The binder covers one face of a DUF6520 family protein from Empedobacter, a target whose exposed patch is built mostly from two strand segments. One supplies Pro39, Tyr41, Ile42 and Asn44; the other supplies Glu51, Glu52, Val53, Arg54 and Met55. Leu66 and Asp68 lie in loops nearby. The patch therefore mixes greasy side chains, two neighboring acids and a single arginine.

Target sequence: MKTNFKQIILPAVIIMMGTGAAFATNQAKQNESKLAIVPGYIYNTELKSCEEVRMCSTEGNEICTLNDLPTGQQVFDLNNPGEFNTCSTILFKP

The binder is a nanobody, numbered here sequentially along its chain. Three loops meet the target: CDR1 through Tyr31, Tyr32 and Ala33, CDR2 through Tyr52, Val53 and Arg54, and CDR3 through Tyr98 and Tyr99.

Starting binder sequence: DVQLVESGGGLVQPGGSLRLSCAASESTLGYYAMAWYRQGPGEQRELVAVIYVRGRTNYADSVKGRFTISRDNAKNMVYLLMSNLRPEDTAVYYCNRYYSTPWGQGTQVTVSS

This is the structural model for those sequences.
Amino acid sequence: MKTNFKQIILPAVIIMMGTGAAFATNQAKQNESKLAIVPGYIYNTELKSCEEVRMCSTEGNEICTLNDLPTGQQVFDLNNPGEFNTCSTILFKP
Amino acid sequence: DVQLVESGGGLVQPGGSLRLSCAASESTLGYYAMAWYRQGPGEQRELVAVIYVRGRTNYADSVKGRFTISRDNAKNMVYLLMSNLRPEDTAVYYCNRYYSTPWGQGTQVTVSS
């Protein structure tokens, strides 16, 4: 039985039930369940490039910082996926 | 505050191998990119290797192919396996979260005949 990328969904079923369930789950809370743990970045002015430093959350109550304190250096997401020249999208403590 | 303790340094002959260890006091190490740095006699501290949260690695050119950084998040450990050591690898080696301060005491590696 194939697992849709290592996910065991239901028994000897093919794509129909696995993919269907995944799509339905996906659409039910897509925008509001986008809480995700993602890489966070800081901008290095010497390299003119954003450098991954820790994981942060896309949602939360406190900003993501290097030392987990609100006064620490803030850690951001890339403004555009795959473009490492700007990172100012706000992320939160995971 | 996370405490990081380096160990595993020592005296080794050229061509030898050593594995450095970095132990963290807190269980959240897996959320951070981790790095090894070194400072040789009369030199500035330099980045040696980085391991990112999802396991990608990056190395200084001077150590590529000889050093391997790895991590065991369940044990809160980071390692630096150093192979084919050369006298110019002689330095105090430090482990830290990438881009973070302050520094620990480090562990001395001396490569000498």

The structures and outcomes below all come from a structure prediction model; none is measured. Each mutant is compared with the running best, which at first is the starting binder.

## Mutant 1: Tyr32 and Tyr99

Q: True or false: p.Tyr32Thr/p.Tyr99Asp strengthens binding to the target.

A: False; binding is predicted to get much weaker, and the running best stays. In CDR1, Tyr32 hydrogen-bonds to target Arg54 and Asp68 and packs against Arg54. In CDR3, Tyr99 packs on Ile42, Glu51 and Val53 and hydrogen-bonds to Asn44. With both changes the model finds no dependable placement. Asp99 would bring negative charge near target Glu51, a likely problem, but the pair cannot be separated.

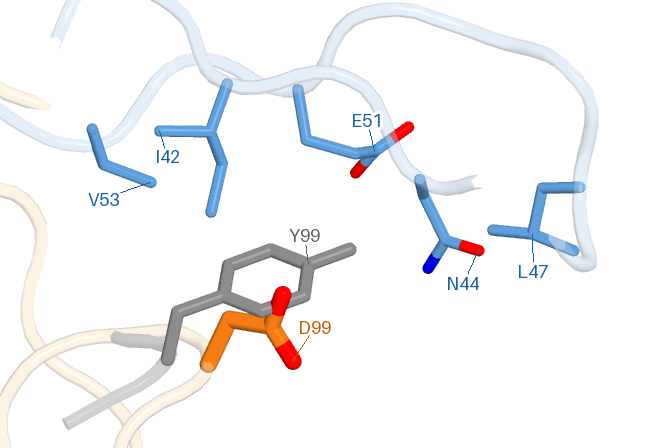
Close-up of p.Tyr99Asp, with the old side chain gray, the new one orange and target residues Ile42, Asn44, Leu47, Glu51 and Val53 blue. Throughout, dashed lines are the polar contacts of just the one model drawn; the text counts only contacts that most of the models share.

## Mutant 2: Tyr31 and Tyr32

Q: Would it be possible for you to tell me how binding shifts, if at all, with the p.Tyr31Leu/p.Tyr32Asp variant of this binder?

A: It shifts downward in the prediction, so neither change is kept. Leu31 repeats what Tyr31 does in CDR1: a backbone-to-backbone hydrogen bond with target Met55, plus packing on Met55 and Pro94. Asp32 swaps the tyrosine's hydrogen bonds to Arg54 and Asp68 for a salt bridge with Arg54. CDR3 also gains contacts with Asn67. The new salt bridge perhaps does not repay the lost aromatic ring, though the two changes come together.

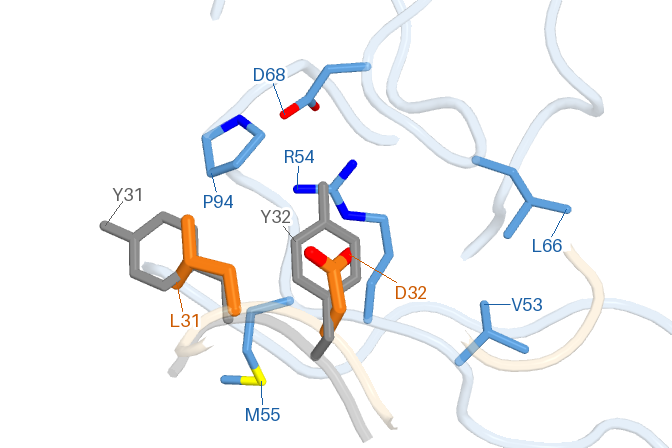
Close-up of p.Tyr31Leu/p.Tyr32Asp, with target residues Val53, Arg54, Met55, Leu66, Asp68 and Pro94.

## Mutant 3: Tyr52

Q: If p.Tyr52Asn went into the binder, would the complex with the target be more or less stable?

A: Less stable, by prediction, and Tyr52 remains in the running best. This CDR2 residue packs on target Glu52, and Asn52 still does. The binder settles in a shifted position, where Val53 also packs on Glu52 and Tyr99 hydrogen-bonds to Glu51. Those gains do not rescue the mutant. A likely reason is that asparagine is smaller and has no aromatic ring to lay against the target.

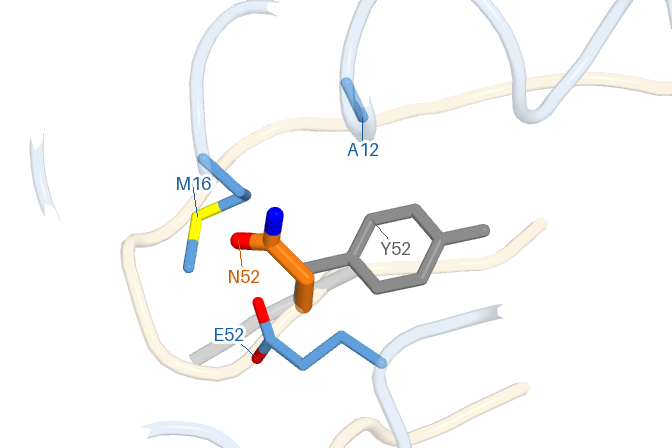
Close-up of p.Tyr52Asn, with target residues Ala12, Met16 and Glu52.

## Mutant 4: Tyr32 and Ala33

Q: True or false: p.Tyr32Glu/p.Ala33Leu strengthens binding to the target.

A: False; the prediction is a large loss, and the running best is unchanged. Tyr32 contacts target Arg54 and Asp68. Its CDR1 neighbor Ala33 packs on Val53 and shares a backbone-to-backbone hydrogen bond with it. The mutant has no trustworthy pose, so its own contacts cannot be read. Leucine may be too bulky for the place alanine fills, but the glutamate could equally be at fault.

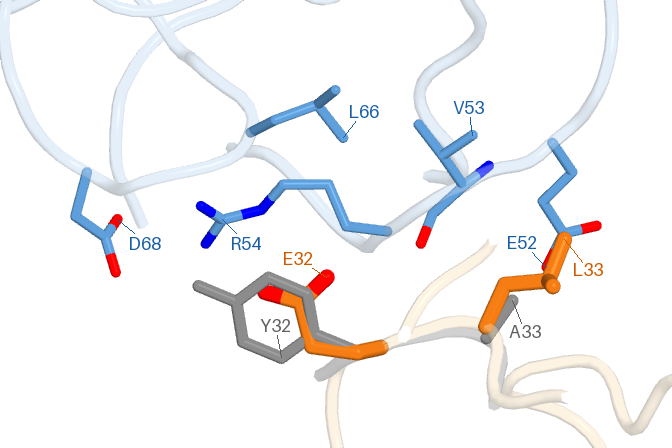
Close-up of p.Tyr32Glu/p.Ala33Leu, with target residues Glu52, Val53, Arg54, Leu66 and Asp68.

## Mutant 5: Tyr52

Q: Would it be possible for you to tell me how binding shifts, if at all, with the p.Tyr52Met variant of this binder?

A: It is expected to shift downward, and the change is dropped. Met52 keeps the CDR2 packing on target Glu52, but the binder moves. Val53 gains packing on Glu52 and Arg54, and Tyr98 on Glu51, while Tyr32 loses its hydrogen bond to Arg54. Methionine is large but not aromatic; like asparagine here, it lacks the ring, which may be what this position needs.

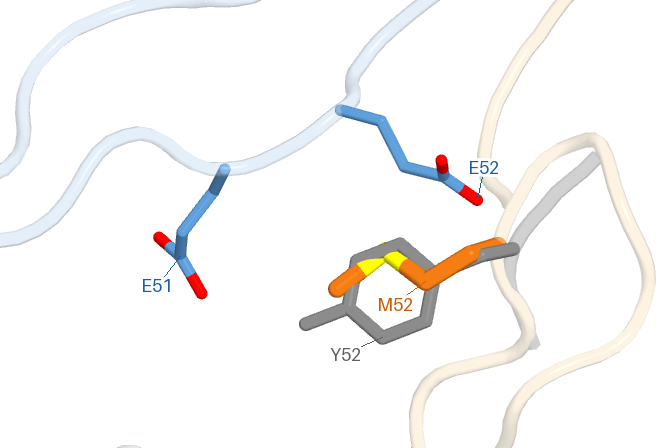
Close-up of p.Tyr52Met, with target residues Glu51 and Glu52.

## Mutant 6: Arg97

Q: If p.Arg97Phe went into the binder, would the complex with the target be more or less stable?

A: Less stable, the model suggests, so Arg97 stays. This residue sits in CDR3 at the margin of the interface, where it only grazes target Leu66. Phe97 holds no lasting contact with the target at all. So small a difference does not really explain the drop.

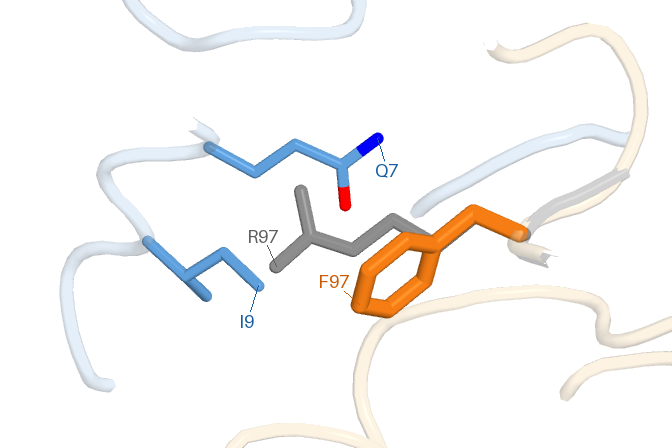
Close-up of p.Arg97Phe, with target residues Gln7 and Ile9.

## Mutant 7: Tyr31 and Tyr98

Q: True or false: p.Tyr31Asp/p.Tyr98Leu strengthens binding to the target.

A: True, binding is predicted to improve, and this mutant becomes the running best. In CDR1, Asp31 keeps the backbone pairing with target Met55 and the packing on it, but gives up Pro94. In CDR3, Leu98 packs on Glu51, where Tyr98 made a hydrogen bond. Around them, Tyr52 now packs on Glu51, Val53 packs on Glu52, and Tyr99 hydrogen-bonds to Glu51. The closer engagement of the two acids may help, but nothing here shows which change matters.

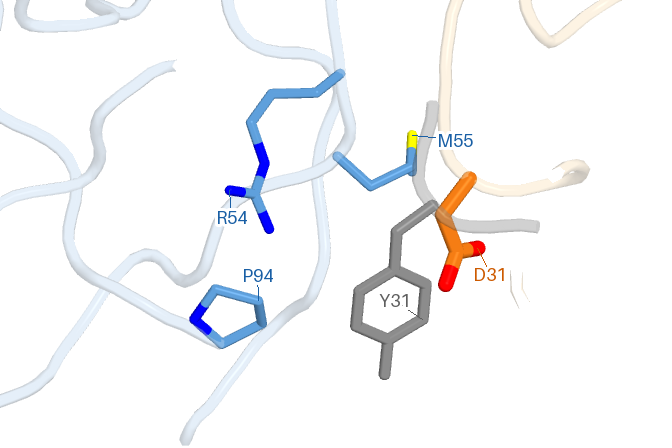
Close-up of p.Tyr31Asp, with target residues Arg54, Met55 and Pro94.

## Mutant 8: Ala33

Q: Would it be possible for you to tell me how binding shifts, if at all, with the p.Ala33Ser variant of this binder?

A: It shifts upward in the prediction, and Ser33 joins the running best. The CDR1 residue keeps its backbone pairing with target Val53 and its packing there. The serine side chain adds a hydrogen bond to the backbone of Glu52. The binder shifts a little: Val53 of CDR2 gains packing on Arg54 but loses its backbone hydrogen bond to Glu52. Serine is nearly as small as alanine yet polar, which plausibly accounts for the gain.

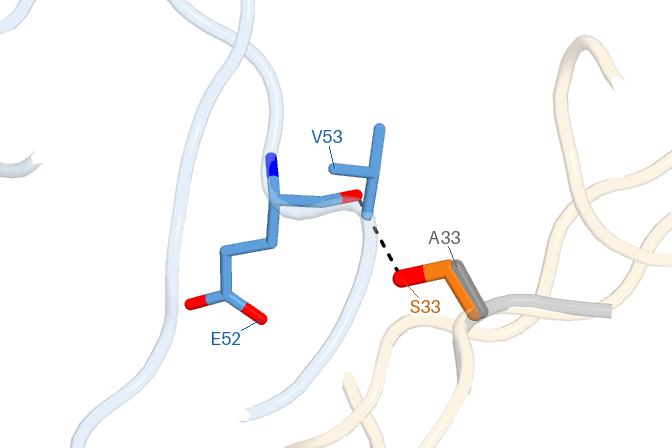
Close-up of p.Ala33Ser, with target residues Glu52 and Val53.

## Mutant 9: Ser33

Q: If p.Ser33Ile went into the binder, would the complex with the target be more or less stable?

A: Much less stable, according to the prediction, and Ser33 is retained. Serine here reaches the backbone of target Glu52 and packs on Val53. With Ile33 the model no longer offers a reliable pose. Isoleucine is bulkier and cannot make the side-chain hydrogen bond. Since alanine cannot make it either and still gives a credible complex, bulk is the likelier culprit.

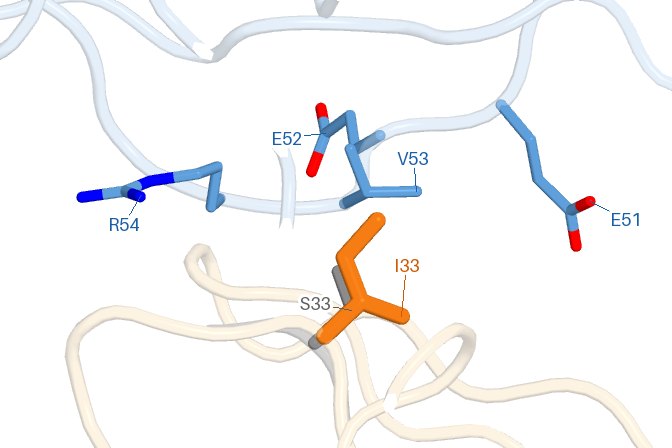
Close-up of p.Ser33Ile, with target residues Glu51, Glu52, Val53 and Arg54.

## Mutant 10: Asp31

Q: True or false: p.Asp31Met strengthens binding to the target.

A: False; binding is predicted to be essentially unchanged, and the running best keeps Asp31. Both residues make the backbone pairing with target Met55 and pack on it. Met31 also reaches Pro94, without visible benefit. The shared backbone bond may matter more at this CDR1 position than the side chain does.

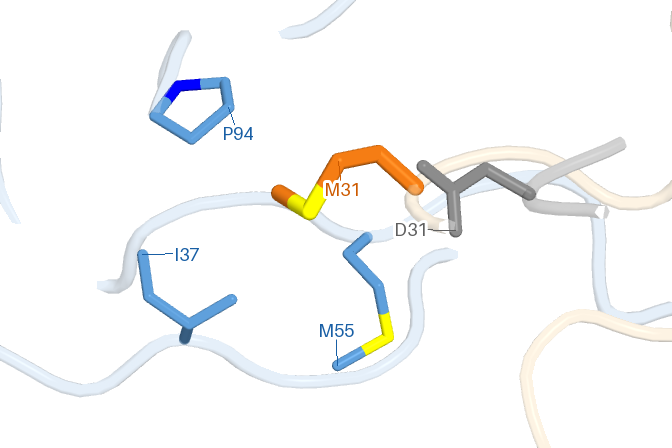
Close-up of p.Asp31Met, with target residues Ile37, Met55 and Pro94.

## Mutant 11: Ser33 and Val53

Q: Would it be possible for you to tell me how binding shifts, if at all, with the p.Ser33Asp/p.Val53Leu variant of this binder?

A: It shifts sharply downward in the prediction, so both original residues stay. Ser33 bonds to the backbone of target Glu52 and packs on Val53, while the binder's own Val53, in CDR2, packs on Glu52, Arg54 and Met55. The mutant yields no credible placement. Asp33 would put a negative charge close to the acidic Glu52, a plausible cause, but the leucine may contribute as well.

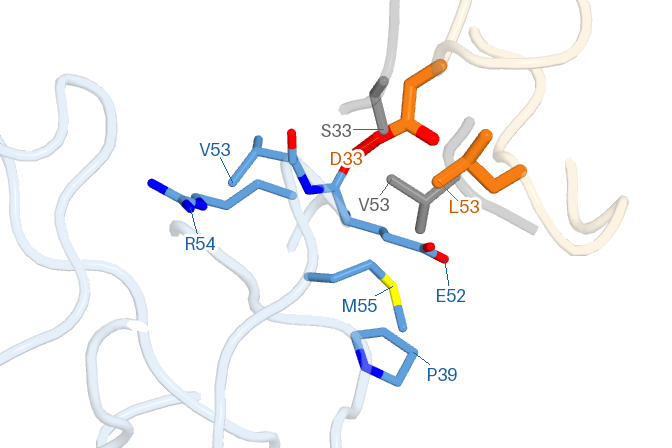
Close-up of p.Ser33Asp/p.Val53Leu, with target residues Pro39, Glu52, Val53, Arg54 and Met55.

## Mutant 12: Arg54

Q: If p.Arg54Ile went into the binder, would the complex with the target be more or less stable?

A: About equally stable, by prediction; the running best keeps Arg54. That CDR2 arginine packs on target Pro39, hydrogen-bonds to Tyr41, and meets Glu52 through a salt bridge and a backbone hydrogen bond. Ile54 only packs, on Pro39 and Glu52. The binder shifts, Leu98 lets go of Glu51, and the binder's Arg56 forms a salt bridge with Glu52. That replacement positive charge may be why so little is lost.

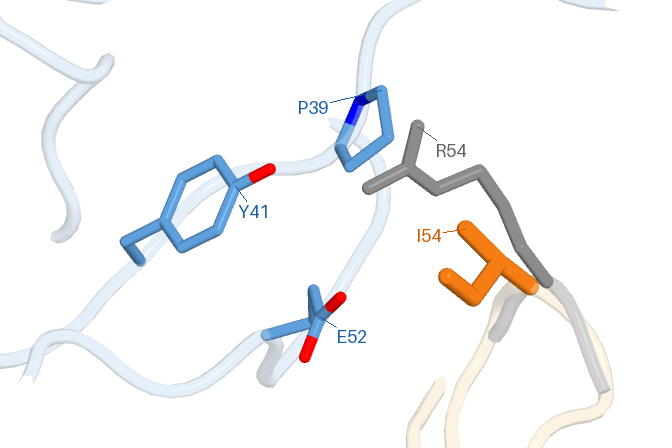
Close-up of p.Arg54Ile, with target residues Pro39, Tyr41 and Glu52.

## Mutant 13: Asp31 and Ser33

Q: True or false: p.Asp31Asn/p.Ser33Ile strengthens binding to the target.

A: False; binding is predicted to become far weaker, and the running best holds. Asp31 pairs with target Met55, and Ser33 with Val53 and Glu52. Neither set of contacts can be traced in the mutant, whose pose is unreliable. Ile33 alone brings the same collapse, so it is a sufficient explanation, and the effect of Asn31 stays hidden.

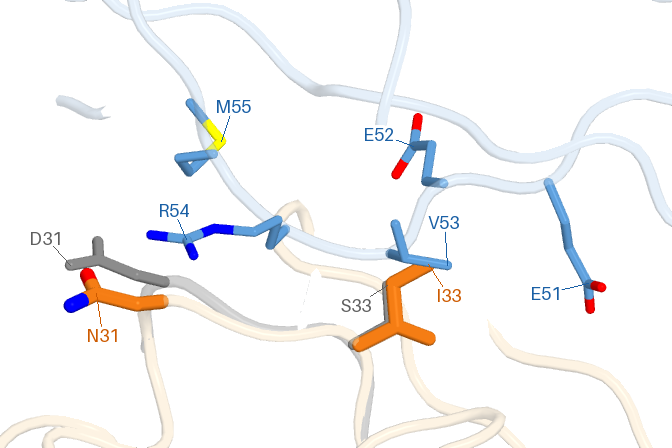
Close-up of p.Asp31Asn/p.Ser33Ile, with target residues Glu51, Glu52, Val53, Arg54 and Met55.

## Mutant 14: Tyr32

Q: Would it be possible for you to tell me how binding shifts, if at all, with the p.Tyr32Gln variant of this binder?

A: It is predicted to shift strongly downward, and Tyr32 is kept. In the running best this CDR1 tyrosine no longer hydrogen-bonds to the target; it simply packs on Arg54. Gln32 makes only faint contact with Val53 and Arg54, and the binder moves. Glutamine is polar but has no ring, so the aromatic face is probably what is missed.

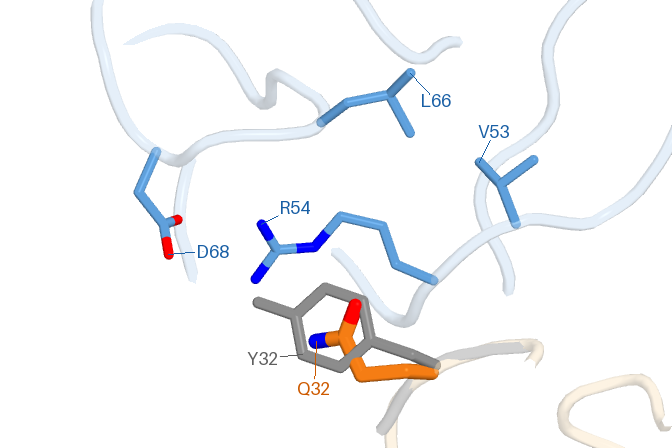
Close-up of p.Tyr32Gln, with target residues Val53, Arg54, Leu66 and Asp68.

## Mutant 15: Tyr32 and Tyr99

Q: If p.Tyr32Phe/p.Tyr99His went into the binder, would the complex with the target be more or less stable?

A: More stable, the model predicts, and both changes enter the running best. Phe32 packs on target Arg54 just as Tyr32 does. In CDR3, His99 keeps the packing on Ile42 and the hydrogen bond to Glu51, but loses Val53 and Asn44. The binder's Val53 regains a backbone hydrogen bond to Glu52. Both new residues are aromatic, which fits the contacts that survive, but the gain itself is not clearly explained or assignable to either change.

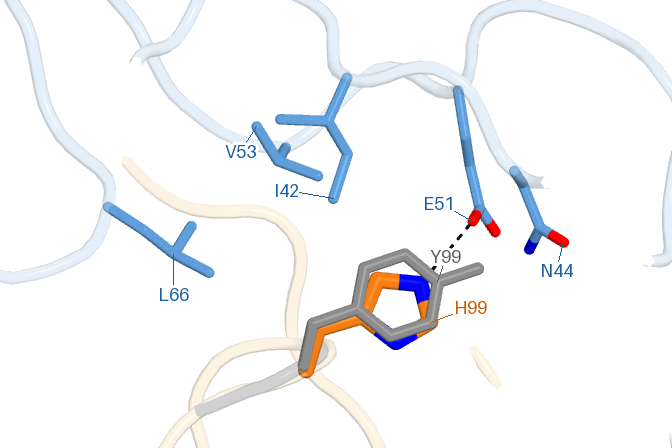
Close-up of p.Tyr99His, with target residues Ile42, Asn44, Glu51, Val53 and Leu66.

## Mutant 16: Asp31

Q: True or false: p.Asp31Thr strengthens binding to the target.

A: False; the prediction shows essentially no change, and Asp31 remains. Thr31 makes the same backbone pairing with target Met55 and packs on it in the same way. With identical contacts, an even result is unsurprising, and this edge of CDR1 again looks tolerant.

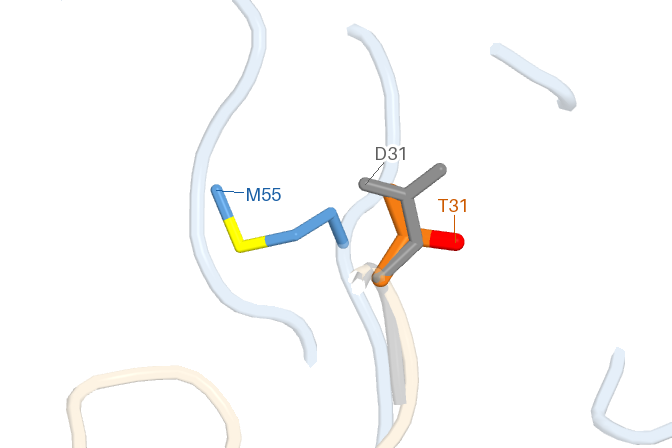
Close-up of p.Asp31Thr, with target residue Met55.

## Mutant 17: Phe32 and Arg97

Q: Would it be possible for you to tell me how binding shifts, if at all, with the p.Phe32Leu/p.Arg97His variant of this binder?

A: It shifts far downward in the prediction, and the running best is untouched. Phe32 packs on target Arg54, while Arg97 merely brushes Leu66. The mutant has no pose worth trusting. Leu32 is greasy but not aromatic, so losing the ring may again be the cause, although His97 cannot be excluded.

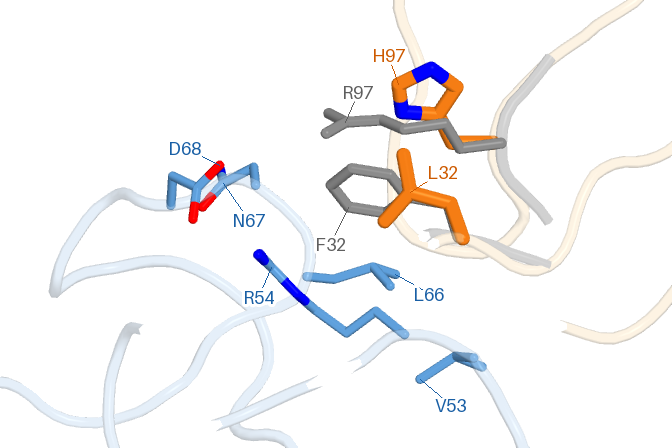
Close-up of p.Phe32Leu/p.Arg97His, with target residues Val53, Arg54, Leu66, Asn67 and Asp68.

## Mutant 18: Ser100

Q: If p.Ser100Gln went into the binder, would the complex with the target be more or less stable?

A: About equally stable, in the model's estimate, so Ser100 stays. This CDR3 serine has no lasting contact with the target. The longer Gln100 packs on Leu66 and hydrogen-bonds to its backbone, while Val53 in CDR2 loses its backbone hydrogen bond to Glu52. The gain and the loss may offset each other.

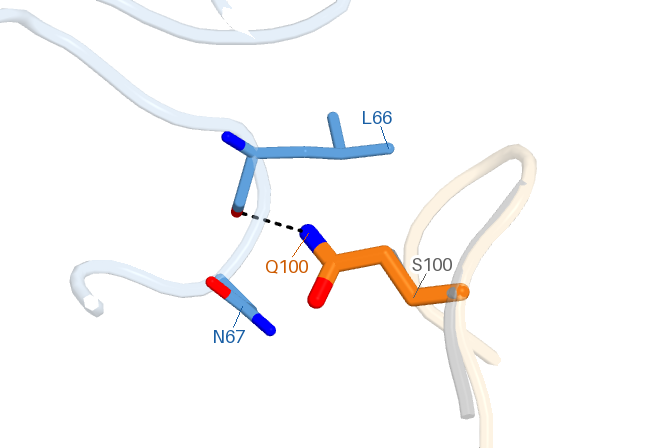
Close-up of p.Ser100Gln, with target residues Leu66 and Asn67.

## Mutant 19: Leu98 and Ser100

Q: True or false: p.Leu98Val/p.Ser100Glu strengthens binding to the target.

A: False; binding is predicted to be much weaker, and neither change is adopted. In CDR3, Leu98 packs on target Glu51, whereas the shorter Val98 packs on Val53 instead. Glu100 gains packing on Leu66, and the binder shifts. Losing the hold on Glu51 may hurt, but the two changes are not tested apart.

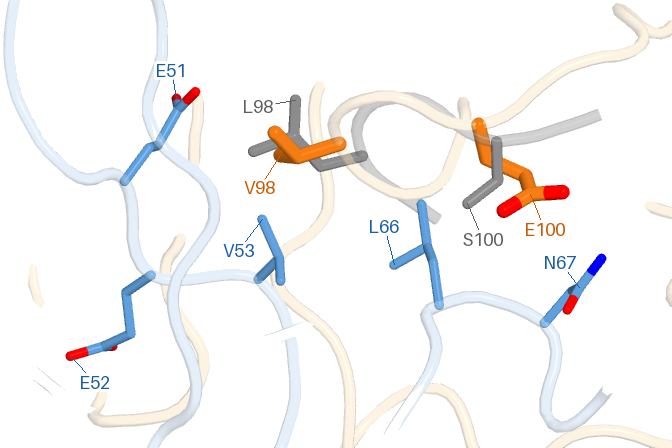
Close-up of p.Leu98Val/p.Ser100Glu, with target residues Glu51, Glu52, Val53, Leu66 and Asn67.

## The overall best

Q: Which design ends up ahead?

A: It is the mutant with Phe32 and His99, which also carries Asp31, Ser33 and Leu98. It is predicted to bind far better than the starting binder, with a confident interface.

Final binder sequence: DVQLVESGGGLVQPGGSLRLSCAASESTLGDFSMAWYRQGPGEQRELVAVIYVRGRTNYADSVKGRFTISRDNAKNMVYLLMSNLRPEDTAVYYCNRLHSTPWGQGTQVTVSS

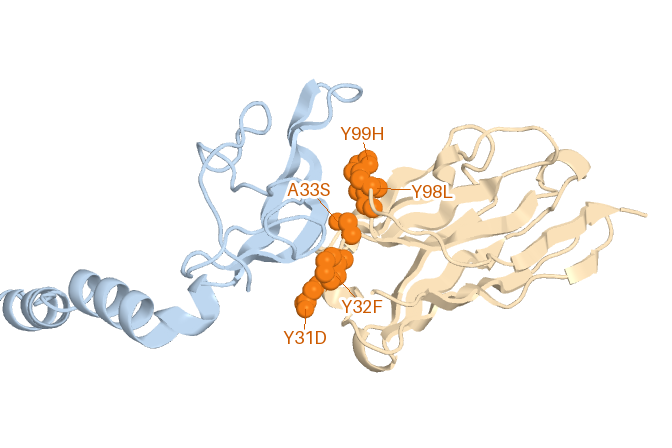
The whole final complex, target pale blue and binder pale orange, with the side chains that differ from the start as orange spheres.

## What this target wants from a binder

Q: What do the predictions favor at each position?

A: In CDR1, they favor an aromatic residue at 32, packed on target Arg54. Glutamine alone fails there, and every other non-aromatic choice also loses, though always alongside a second change. Position 33 wants something small, ideally serine, which can bond to the backbone of Glu52; isoleucine is best avoided. Position 31 is forgiving as long as its backbone pairs with Met55: aspartate, methionine and threonine come out even.

In CDR2, tyrosine at 52 is favored over asparagine and methionine beside Glu51 and Glu52. Val53 touches Glu52, Arg54 and Met55 and is worth keeping, though leucine is tried only alongside a change at 33. Arg54 suits the acidic Glu52, yet isoleucine does about as well.

In CDR3, leucine at 98 and histidine at 99 both engage Glu51 in the best design, but each arrives with a partner, so their separate value is unsettled. Arg97 is better left than changed to phenylalanine. Position 100 gains nothing from glutamine. Adding acids near Glu51 and Glu52 looks risky, at 33 and 99 above all, although those cases too involve paired changes.